Mutating an antibody Fv against methionine–tRNA ligase

The target, methionine–tRNA ligase (possibly a single domain of it): MERINYEDFKKVNLKIATIRSAINIDKSKNLIKLQIDLGTEERQILAGIKQYYKPEDLVGKQIVVVTNLKPATLMGEKSDGMLLAADIDGEPILLNLDKPVPPGTEVK

The starting Fv: VH: QVQLVQSGAEVKKPGASVKVSCKAFGYDFYFETVHWVRQAPGQGLEWVGWIRLYDAATNYAQKFQGRVTMTRDTSISTAYMELSRLRSDDTAVYYCARQSILTFDLLIWGQGTMVTVSS VL: DIQMTQSPSSVSASVGDRVTIACRASESDFFNMNWYQQRPGKAPQLLIYATSNLASGVPSRFSGSGSGTDFTLTINSLQPEDFATYYCQQSHNYKWTFGGGTKLEIK

Here is the predicted structure of the unmutated complex.
């Protein structure tokens, strides 16, 4: 197992976001389009959770997001971040907080 | 249960200032954002701005920049809106409304405060 | 700032009718549209949040839909208590804008 320095870990910016909206991407079996609130800015991200989560159940949920990834475009939609989930055999399980926190709160 | 109670009606002359208070009752004042929305007689709703209660960050509609100041006193669960250099077209009912950190909607509204600006 | 064009500005309808109110944003936006009902002399009340979600206690005859720049509020089978003014609202980039309102009157 390759080990990393703490300085390498600190390069990854992790923040809490609140999901403002969620819309299925009809052409995709897996992608949901999310608008997220990071406290001082809003972003769109795409998440491969469509087969396991309904959009109406996601609004207001707080998630952990990697905020400093280079943007990507998938199926014509921009993704400017990546949510984190536990992965069990390809099934994403969203991480929950035990209490609400302000959007944009750092995760470290 | 969360409830917002606003200060009473005000009558002011042009050029004066008005400060309206909005007191919260309930447990969830801590992370909320308080919005101010006004409505002139017979007119629609107009957003004035918001104050985020945990850090006092503010955001004002461009129309009110330089004339509005929003503050809060967390020790008494109260938000304030002050509008200066009043004109007759500032005559309106001023509402406060609560937004929680989990949603971008205004579920809880105060009863409104009538501000009349007349010579 | 995003401008919200709400139409019609007023509508006359009968109890039992279906009414649709439109709200158009000046910029393409994948964000939510909220809808409020206001009775005369009262504070506004939330009806719909996040484009299509009913607020607690709102009857199922209300529904919302839309995407991009075009959003609608639909009231199926109007009831006497539904005669009020309706406002759409958006909050893109932490700045809030209301539509001009639609007054729903009894015919």
């Amino acid at each position: 197992m390759e080990r990393i320095n703490y300085e390498d870990f600190k390069k990854v910016n992790l923040k809490i976001a609140t999901i403002r909206s969620a819309i299925n991407i009809d052409k995709s079996k897996n992608l949901i389009k999310l608008q997220i609130d990071l406290g001082t800015e809003e972003r769109q991200i795409l998440a491969g959770i469509k087969q396991y989560y309904k959009p109406e159940d996601l609004v207001g949920k707080q998630i952990v997001v990697v905020t400093n990834l280079k943007p990507a475009t998938l199926m014509g939609e921009k993704s400017d971040g990546m949510l984190l989930a536990a992965d069990i055999d390809g099934e994403p399980i969203l991480l929950n907080l035990d209490k609400p926190v302000p959007p944009g709160t750092e995760v470290k | 249960q969360v409830q917002l109670v606003q200060s009473g009606a005000e009558v002011k002359k042009p050029g004066a200032s008005v400060k309206v208070s909005c007191k919260a009752f309930g447990y969830d004042f801590y992370f909320e954002t308080v919005h101010w929305v006004r409505q002139a007689p017979g007119q629609g709703l107009e957003w004035v701005g918001w104050i985020r209660l945990y850090d006092a960050a503010t955001n004002y509609a461009q129309k009110f920049q330089g004339r509005v100041t929003m503050t809060r006193d967390t020790s008494i669960s109260t938000a304030y809106m002050e509008l200066s250099r009043l004109r007759s077209d500032d005559t309106a009912v001023y509402y406060c409304a609560r937004q929680s950190i989990l949603t971008f909607d205004l579920l809880i509204w105060g009863q409104g405060t009538m501000v009349t600006v007349s010579s | 700032d995003i401008q919200m064009t709400q139409s019609p500005s007023s509508v006359s309808a009968s109890v039992g009718d279906r009414v649709t109110i439109a709200c158009r944003a000046s910029e393409s936006d994948f964000f939510n549209m909220n809808w409020y009902q206001q009775r005369p002399g009262k504070a506004p009340q939330l009806l719909i949040y996040a484009t299509s979600n009913l607020a607690s206690g709102v009857p199922s005859r209300f529904s919302g839909s839309g995407s991009g720049t075009d959003f609608t509020l639909t009231i199926n089978s109007l009831q006497p208590e539904d005669f009020a003014t309706y406002y759409c609202q958006q909050s893109h980039n932490y700045k809030w804008t209301f539509g001009g309102g639609t007054k729903l009157e009894i015919k």

Numbering is sequential along each chain. Binder residues carry a VH or VL prefix, and residues without one belong to the target. Every structure and every effect on binding described here was computed, not measured.

The site combined β-strands with neighbouring loops. In the starting model, VH Phe31, VH Tyr54, VH Ile101 and VH Leu102 lay along the proline-rich stretch from Pro100 to Pro103. VH Phe104, VL Asn32 and VL Ser91 gathered around Arg20, while VL Tyr94, VL Asn93 and VH Arg52 met the segment from Asp37 to Glu42. VL Phe30 and VL Phe31 rested on Gln35, and VL Tyr49 and VL Ala50 on Val59. Each trial was compared with the reference, the best design up to that point.

Trial 1. VH Phe104→Met/VL Phe30→Thr sharply decreased predicted affinity. The VH ring, in CDR-H3, had lain against Arg20, and the VL ring, in CDR-L1, against Gln35. The variant could not be placed reliably on the target. Removing two aromatic surfaces may have cost too much packing, but their contributions could not be separated.

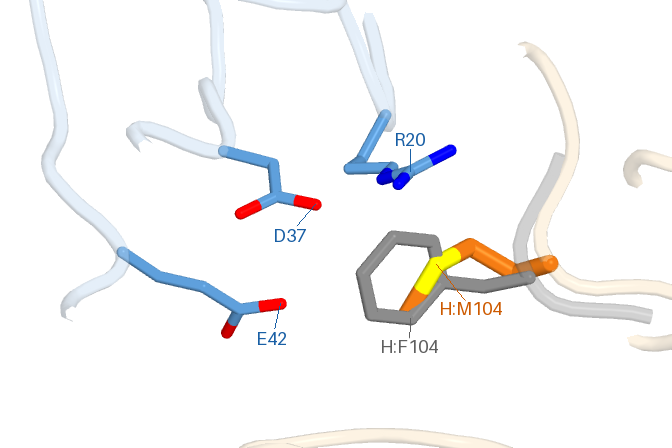
VH Phe104→Met beside Arg20, Asp37 and Glu42, with the old side chain in gray, the new one in orange and target residues in blue. Throughout, dashed lines are the polar contacts of just the one model drawn; the text goes by what most predictions agree on, which may be fewer bonds.

Trial 2. VH Ile101→Leu/VL Phe31→Gln left predicted binding about the same. The leucine contacted Pro100 where the isoleucine had contacted Pro103. The glutamine gave up the contact with Gln35 and found no lasting partner, but VL Phe30 gained Lys33 and Leu34, and VL Ser91 added a backbone hydrogen bond to Arg20. Gains and losses may have cancelled, and the starting design remained the reference.

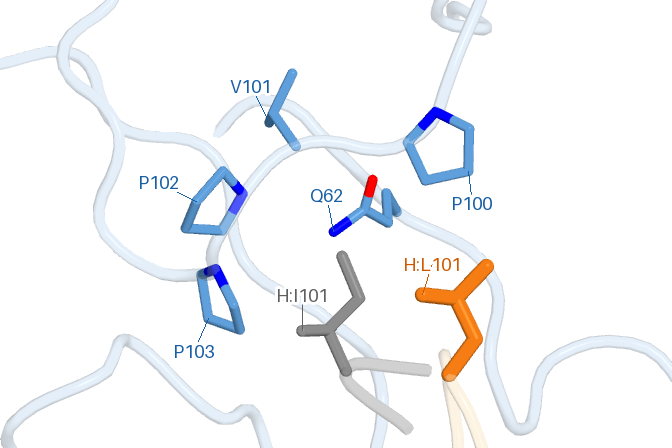
VH Ile101→Leu with Gln62 and the stretch from Pro100 to Pro103.

Trial 3. With VH Phe104→Tyr, predicted affinity increased. The ring kept its place against Arg20, now also touched Thr18 and Asp37, and formed a hydrogen bond to Asp37. Tyrosine probably suited this spot because it preserved a flat face for the arginine while offering a hydroxyl to the nearby carboxylate. VL Ala50 lost its contact with Val59, apparently an affordable price. The mutation was carried forward.

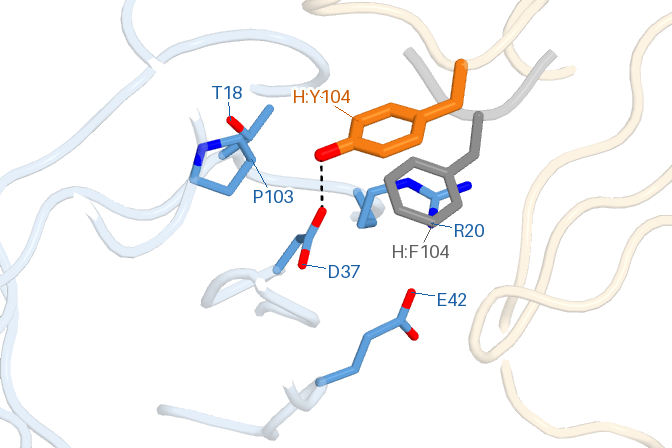
VH Phe104→Tyr among Thr18, Arg20, Asp37, Glu42 and Pro103.

Trial 4. VH Leu102→Ser/VH Tyr104→Glu made predicted binding much weaker. The leucine had covered Gly60, Gln62 and Pro100, and the tyrosine Thr18, Arg20 and Asp37. No dependable model of the new complex emerged. Both mutations removed nonpolar surface from CDR-H3, and the glutamate would have put a negative charge near Asp37, so either could have contributed.

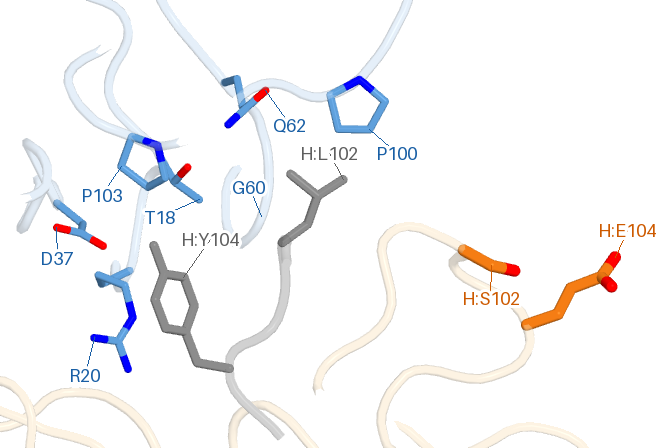
VH Leu102→Ser/VH Tyr104→Glu laid onto the earlier design's pose, with Thr18, Arg20, Asp37, Gly60, Gln62 and Pro100.

Trial 5. VL Phe30→Leu had no appreciable effect on predicted affinity and was not kept. In the current reference the phenylalanine lay across Ser21, Ile23, Lys33 and Gln35, whereas the leucine made no persistent contact. Its neighbour VL Phe31 picked up Arg20 and Glu42, which suggested that CDR-L1 could compensate by settling differently.

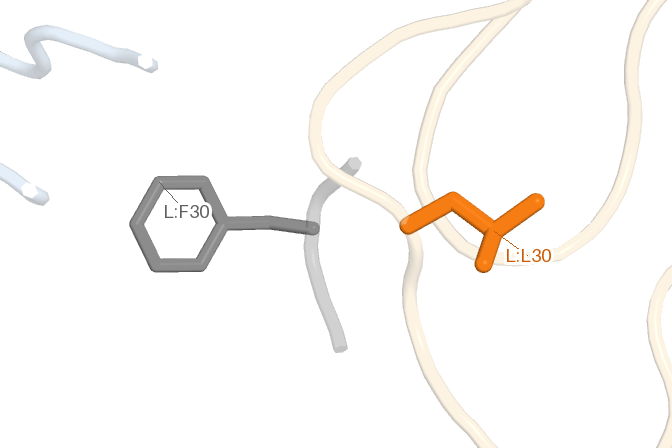
VL Phe30→Leu, with the old binder laid onto the new pose and no target residue close enough to draw.

Trial 6. After VL Phe30→Gly, predicted binding was essentially unchanged. The glycine only grazed Ser21, Ala22 and Ile23, and VL Asn32 lost its hydrogen bond to the Arg20 backbone. In exchange, VL Asp29 and VL Ser91 made backbone hydrogen bonds to Ser21 and Arg20, respectively, and VL Phe31 reached Arg20. Despite its broad footprint, the ring seemed dispensable. The reference stayed as it was.

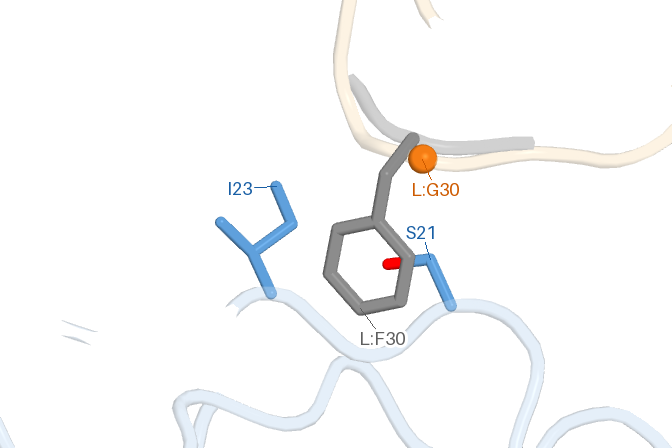
VL Phe30→Gly near Ser21 and Ile23, with the old binder laid onto the new pose.

Trial 7. VH Phe31→Met left predicted affinity about level and was not adopted. The phenylalanine, in CDR-H1, had rested on Pro102; the methionine reached both Val101 and Pro102, while VH Ile101 lost its contact with Pro100. This nonpolar patch appeared to accept a flexible thioether as readily as a ring.

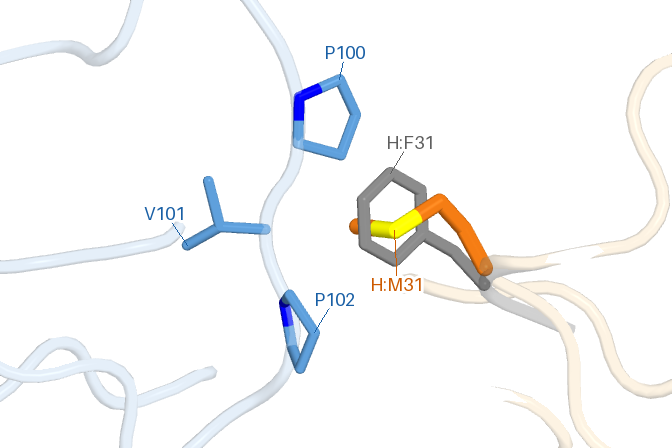
VH Phe31→Met beside Pro100, Val101 and Pro102.

Trial 8. VH Thr33→Val/VH Ile101→Leu caused a large decrease in predicted affinity. The threonine had made no stable target contact, the isoleucine had lain on Pro100, and the variant's binding mode was uncertain. Because the leucine had been tolerated in trial 2, suspicion fell on the valine, perhaps through loss of a hydroxyl that supported the binder's own loops. That trial had a different background, however, and neither mutation was isolated.

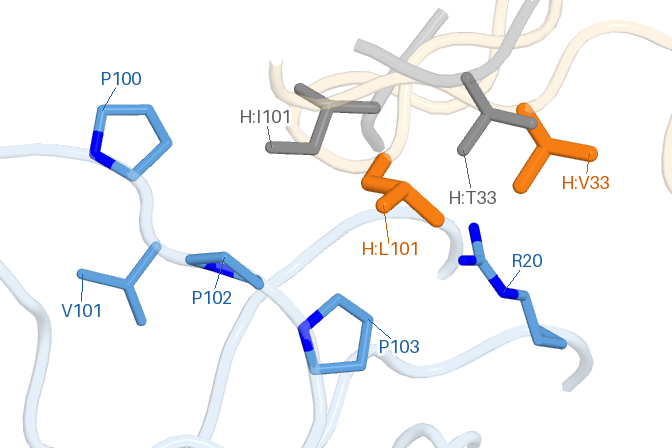
VH Thr33→Val/VH Ile101→Leu with Arg20 and the stretch from Pro100 to Pro103.

Trial 9. With VL Phe30→Leu/VL Tyr94→Gln, predicted binding was far weaker. The tyrosine, in CDR-L3, had lain against Asp37, Thr40, Glu41 and Glu42, hydrogen bonding to Asp37 and the Glu41 backbone. The variant had no trustworthy pose. Since the leucine alone had been neutral, the loss pointed to the glutamine, which can form hydrogen bonds but presumably could not replace a broad ring along this loop.

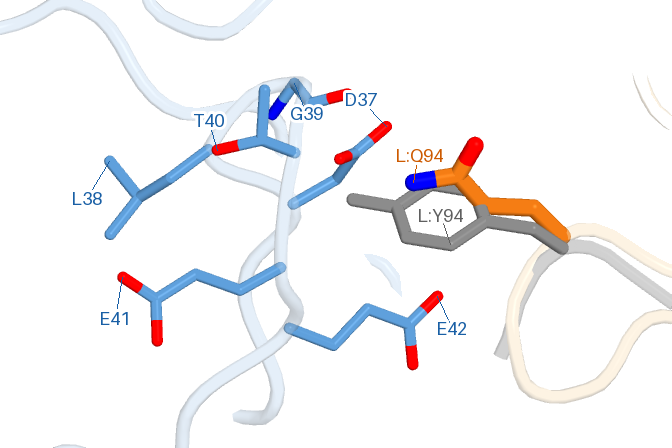
VL Tyr94→Gln laid onto the earlier design's pose, beside the segment from Asp37 to Glu42.

Trial 10. VH Leu102→Thr decreased predicted affinity. Threonine retained Gln62 and Pro100 but no longer reached Gly60, and a new contact between VH Ile101 and Val101 did not make up the difference. The shorter, more polar side chain probably covered this surface less well.

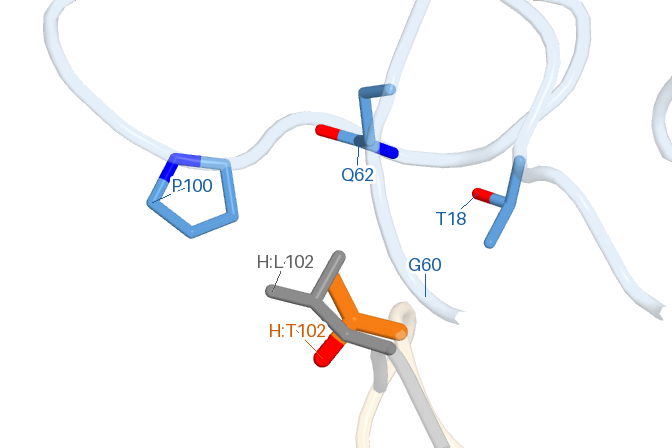
VH Leu102→Thr among Thr18, Gly60, Gln62 and Pro100.

Trial 11. VH Arg52→His/VL Phe30→Leu greatly weakened predicted binding. The arginine, in CDR-H2, had hydrogen bonded to the Gly39 backbone, and the phenylalanine had covered the patch around Ile23. The new complex was too uncertain for its contacts to be read. Given trial 5, the histidine was the likelier cause, being shorter than arginine, usually uncharged and perhaps unable to reach Gly39.

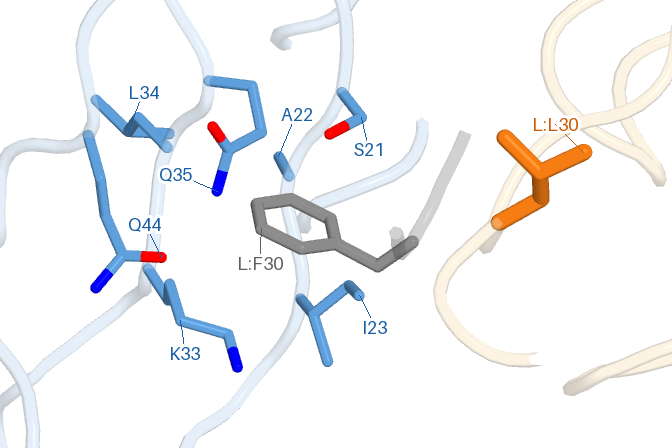
VL Phe30→Leu with Ser21, Ile23, Lys33, Gln35 and neighbouring target residues.

Trial 12. For VH Ile101→Leu/VL Asn32→Ser, predicted affinity decreased. Leucine sat on Pro100 as isoleucine had, but the serine lost the asparagine's hydrogen bond to the Arg20 backbone and made no regular contact of its own. That uncompensated loss was a plausible explanation, although the serine was not tested alone.

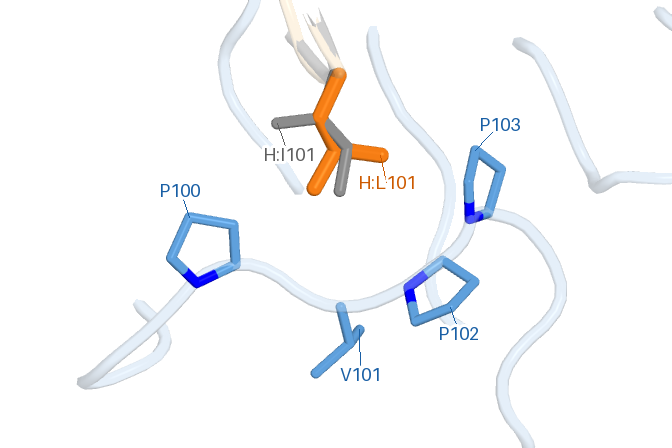
VH Ile101→Leu beside Pro100, Val101, Pro102 and Pro103.

Trial 13. VH Tyr54→Trp/VL Asn32→Leu gave stronger predicted binding. The tryptophan, in CDR-H2, lay on Pro102 like the tyrosine before it, offering the proline a larger aromatic face. The leucine traded the hydrogen bond to the Arg20 backbone for packing against Ser21 and Val59, so unlike serine it replaced what it removed. Either mutation or both could have produced the gain, and both entered the reference.

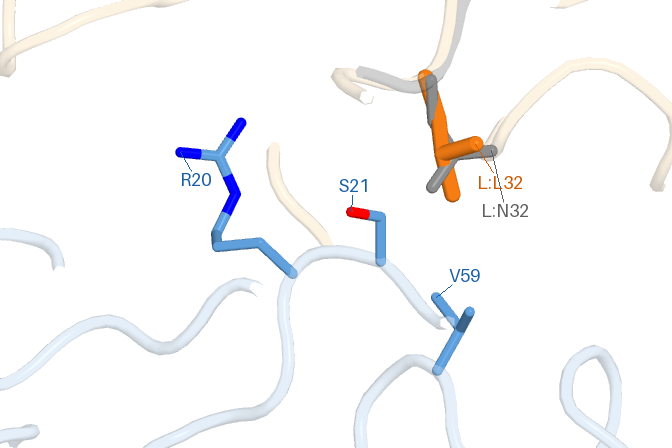
VL Asn32→Leu with Arg20, Ser21 and Val59.

Trial 14. VH Leu107→Asp increased predicted affinity. Neither side chain, near the end of CDR-H3, made steady contact with the target, and the only change elsewhere was that VH Ile101 lost Pro100. The contacts did not explain the gain, though an effect on the loop's conformation was possible. This variant became the reference.

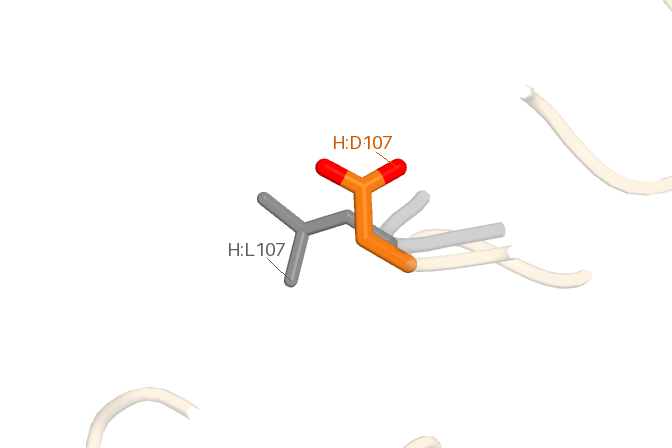
VH Leu107→Asp, with no target residue near enough to draw.

Trial 15. With VL His92→Lys, predicted binding was weaker. The histidine, in CDR-L3, had brushed Arg20 and Glu42; the lysine brushed only Glu42, and VL Phe31 lost Gln35. A nearby glutamate might seem to invite a lysine, but no salt bridge appeared, and the positive charge may have been unwelcome near Arg20.

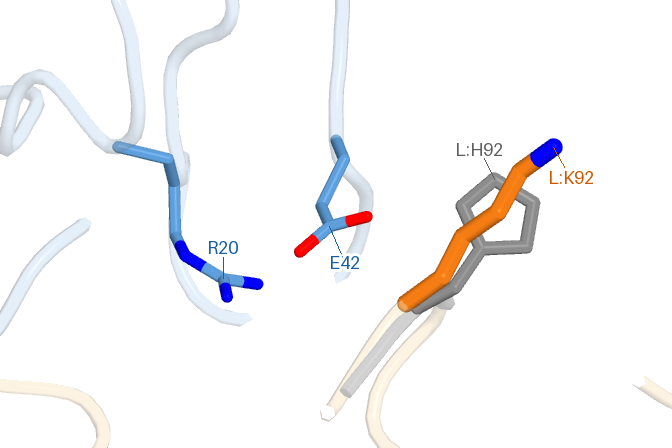
VL His92→Lys near Arg20 and Glu42.

Trial 16. VH Asp105→Gly produced a steep decrease in predicted affinity. Neither residue contacted the target consistently, yet CDR-L1 changed its hold. VL Phe30 lost a backbone hydrogen bond to Ser21 and VL Phe31 lost Arg20 and Gln35, while VL Leu32 gained Arg20. The effect was presumably indirect, with glycine perhaps loosening CDR-H3 and altering how the two chains met the target.

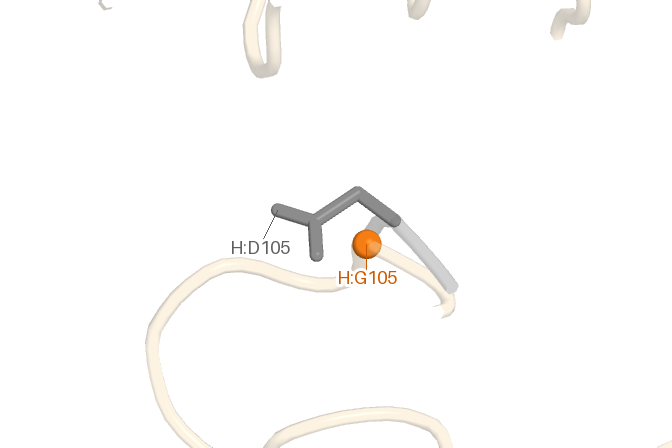
VH Asp105→Gly, with no target residue within drawing distance.

Trial 17. VH Leu102→Ser weakened predicted binding. Leucine had packed against Gln62 and Pro100, whereas serine made only glancing contact with Thr18 and Gly60. Together with the threonine of trial 10, this suggested that the position needed nonpolar bulk that a small hydroxyl-bearing side chain could not supply.

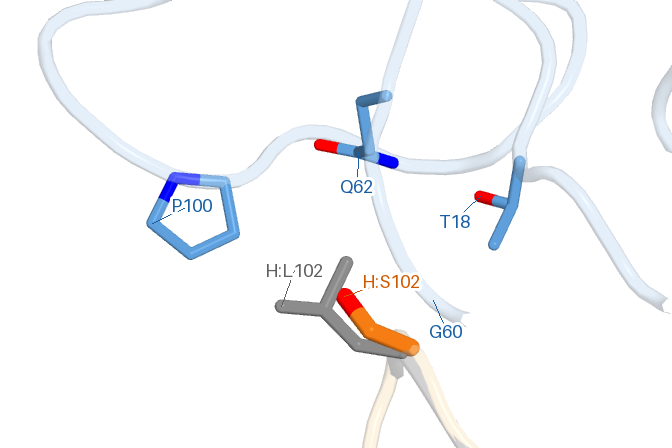
VH Leu102→Ser among Thr18, Gly60, Gln62 and Pro100.

Trial 18. VL Asn53→Phe/VL His92→Lys decreased predicted affinity. The phenylalanine, in CDR-L2, reached Glu56 where the asparagine had had no regular partner. The lysine again lost the histidine's light touch on Arg20 and only skimmed Glu42, and VL Phe31 came away from Arg20, Gln35 and Glu42. The lysine had been unfavorable alone, and the added ring did not rescue it.

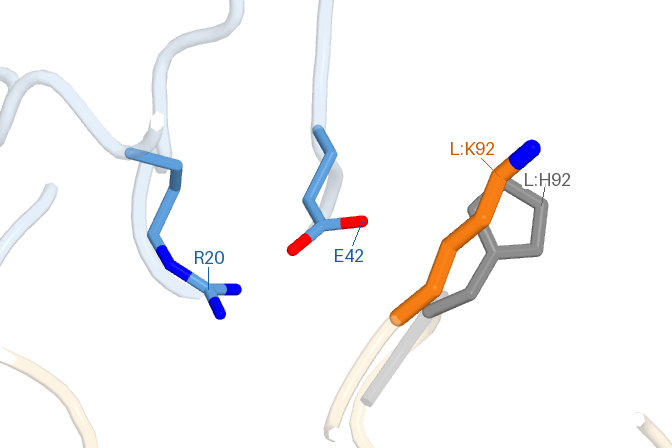
VL His92→Lys beside Arg20 and Glu42.

The best design was that of trial 14, carrying VH Tyr54→Trp/VH Phe104→Tyr/VH Leu107→Asp/VL Asn32→Leu. Its predicted binding was much stronger than that of the starting Fv, and its interface was modelled with confidence.

The final Fv: VH: QVQLVQSGAEVKKPGASVKVSCKAFGYDFYFETVHWVRQAPGQGLEWVGWIRLWDAATNYAQKFQGRVTMTRDTSISTAYMELSRLRSDDTAVYYCARQSILTYDLDIWGQGTMVTVSS VL: DIQMTQSPSSVSASVGDRVTIACRASESDFFLMNWYQQRPGKAPQLLIYATSNLASGVPSRFSGSGSGTDFTLTINSLQPEDFATYYCQQSHNYKWTFGGGTKLEIK

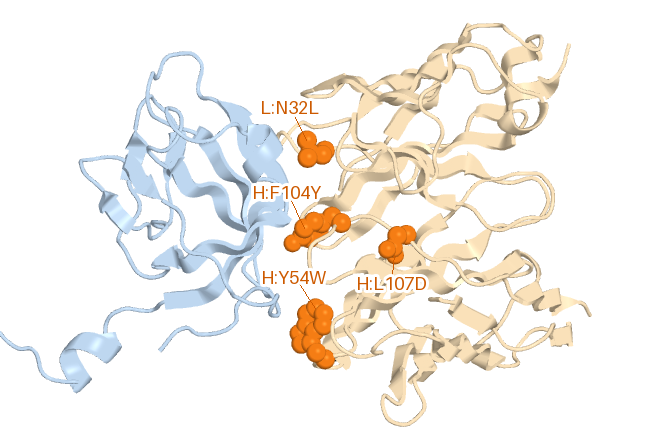
The whole final complex, with the target in pale blue, the binder in pale orange and the side chains that differ from the start as orange spheres.

For this target, the predictions favored two tyrosines hydrogen bonded to Asp37: VH Tyr104, which also covered Thr18 and Arg20, and VL Tyr94, which lay along Gly39 to Glu42. Hydrogen bonds from VH Arg52 to Gly39, VL Ser91 to Arg20 and VL Asn93 to Glu42 completed this polar region. Around it they favored nonpolar bulk, most clearly VH Leu102 against Gln62 and Pro100, and, as a pair, VH Trp54 on Pro102 and VL Leu32 on Ser21 and Val59. They also preferred aspartate at VH positions 105 and 107, although neither made steady target contact. VL position 30 tolerated smaller residues, and VH position 31 accepted methionine.

The predictions argued against small polar residues at VH position 102, glycine at VH position 105 and lysine at VL position 92. On the less direct evidence of paired mutations, they also discouraged removing the ring of VH Tyr104 or VL Tyr94, shortening VH Arg52, and placing valine at VH position 33 or serine at VL position 32.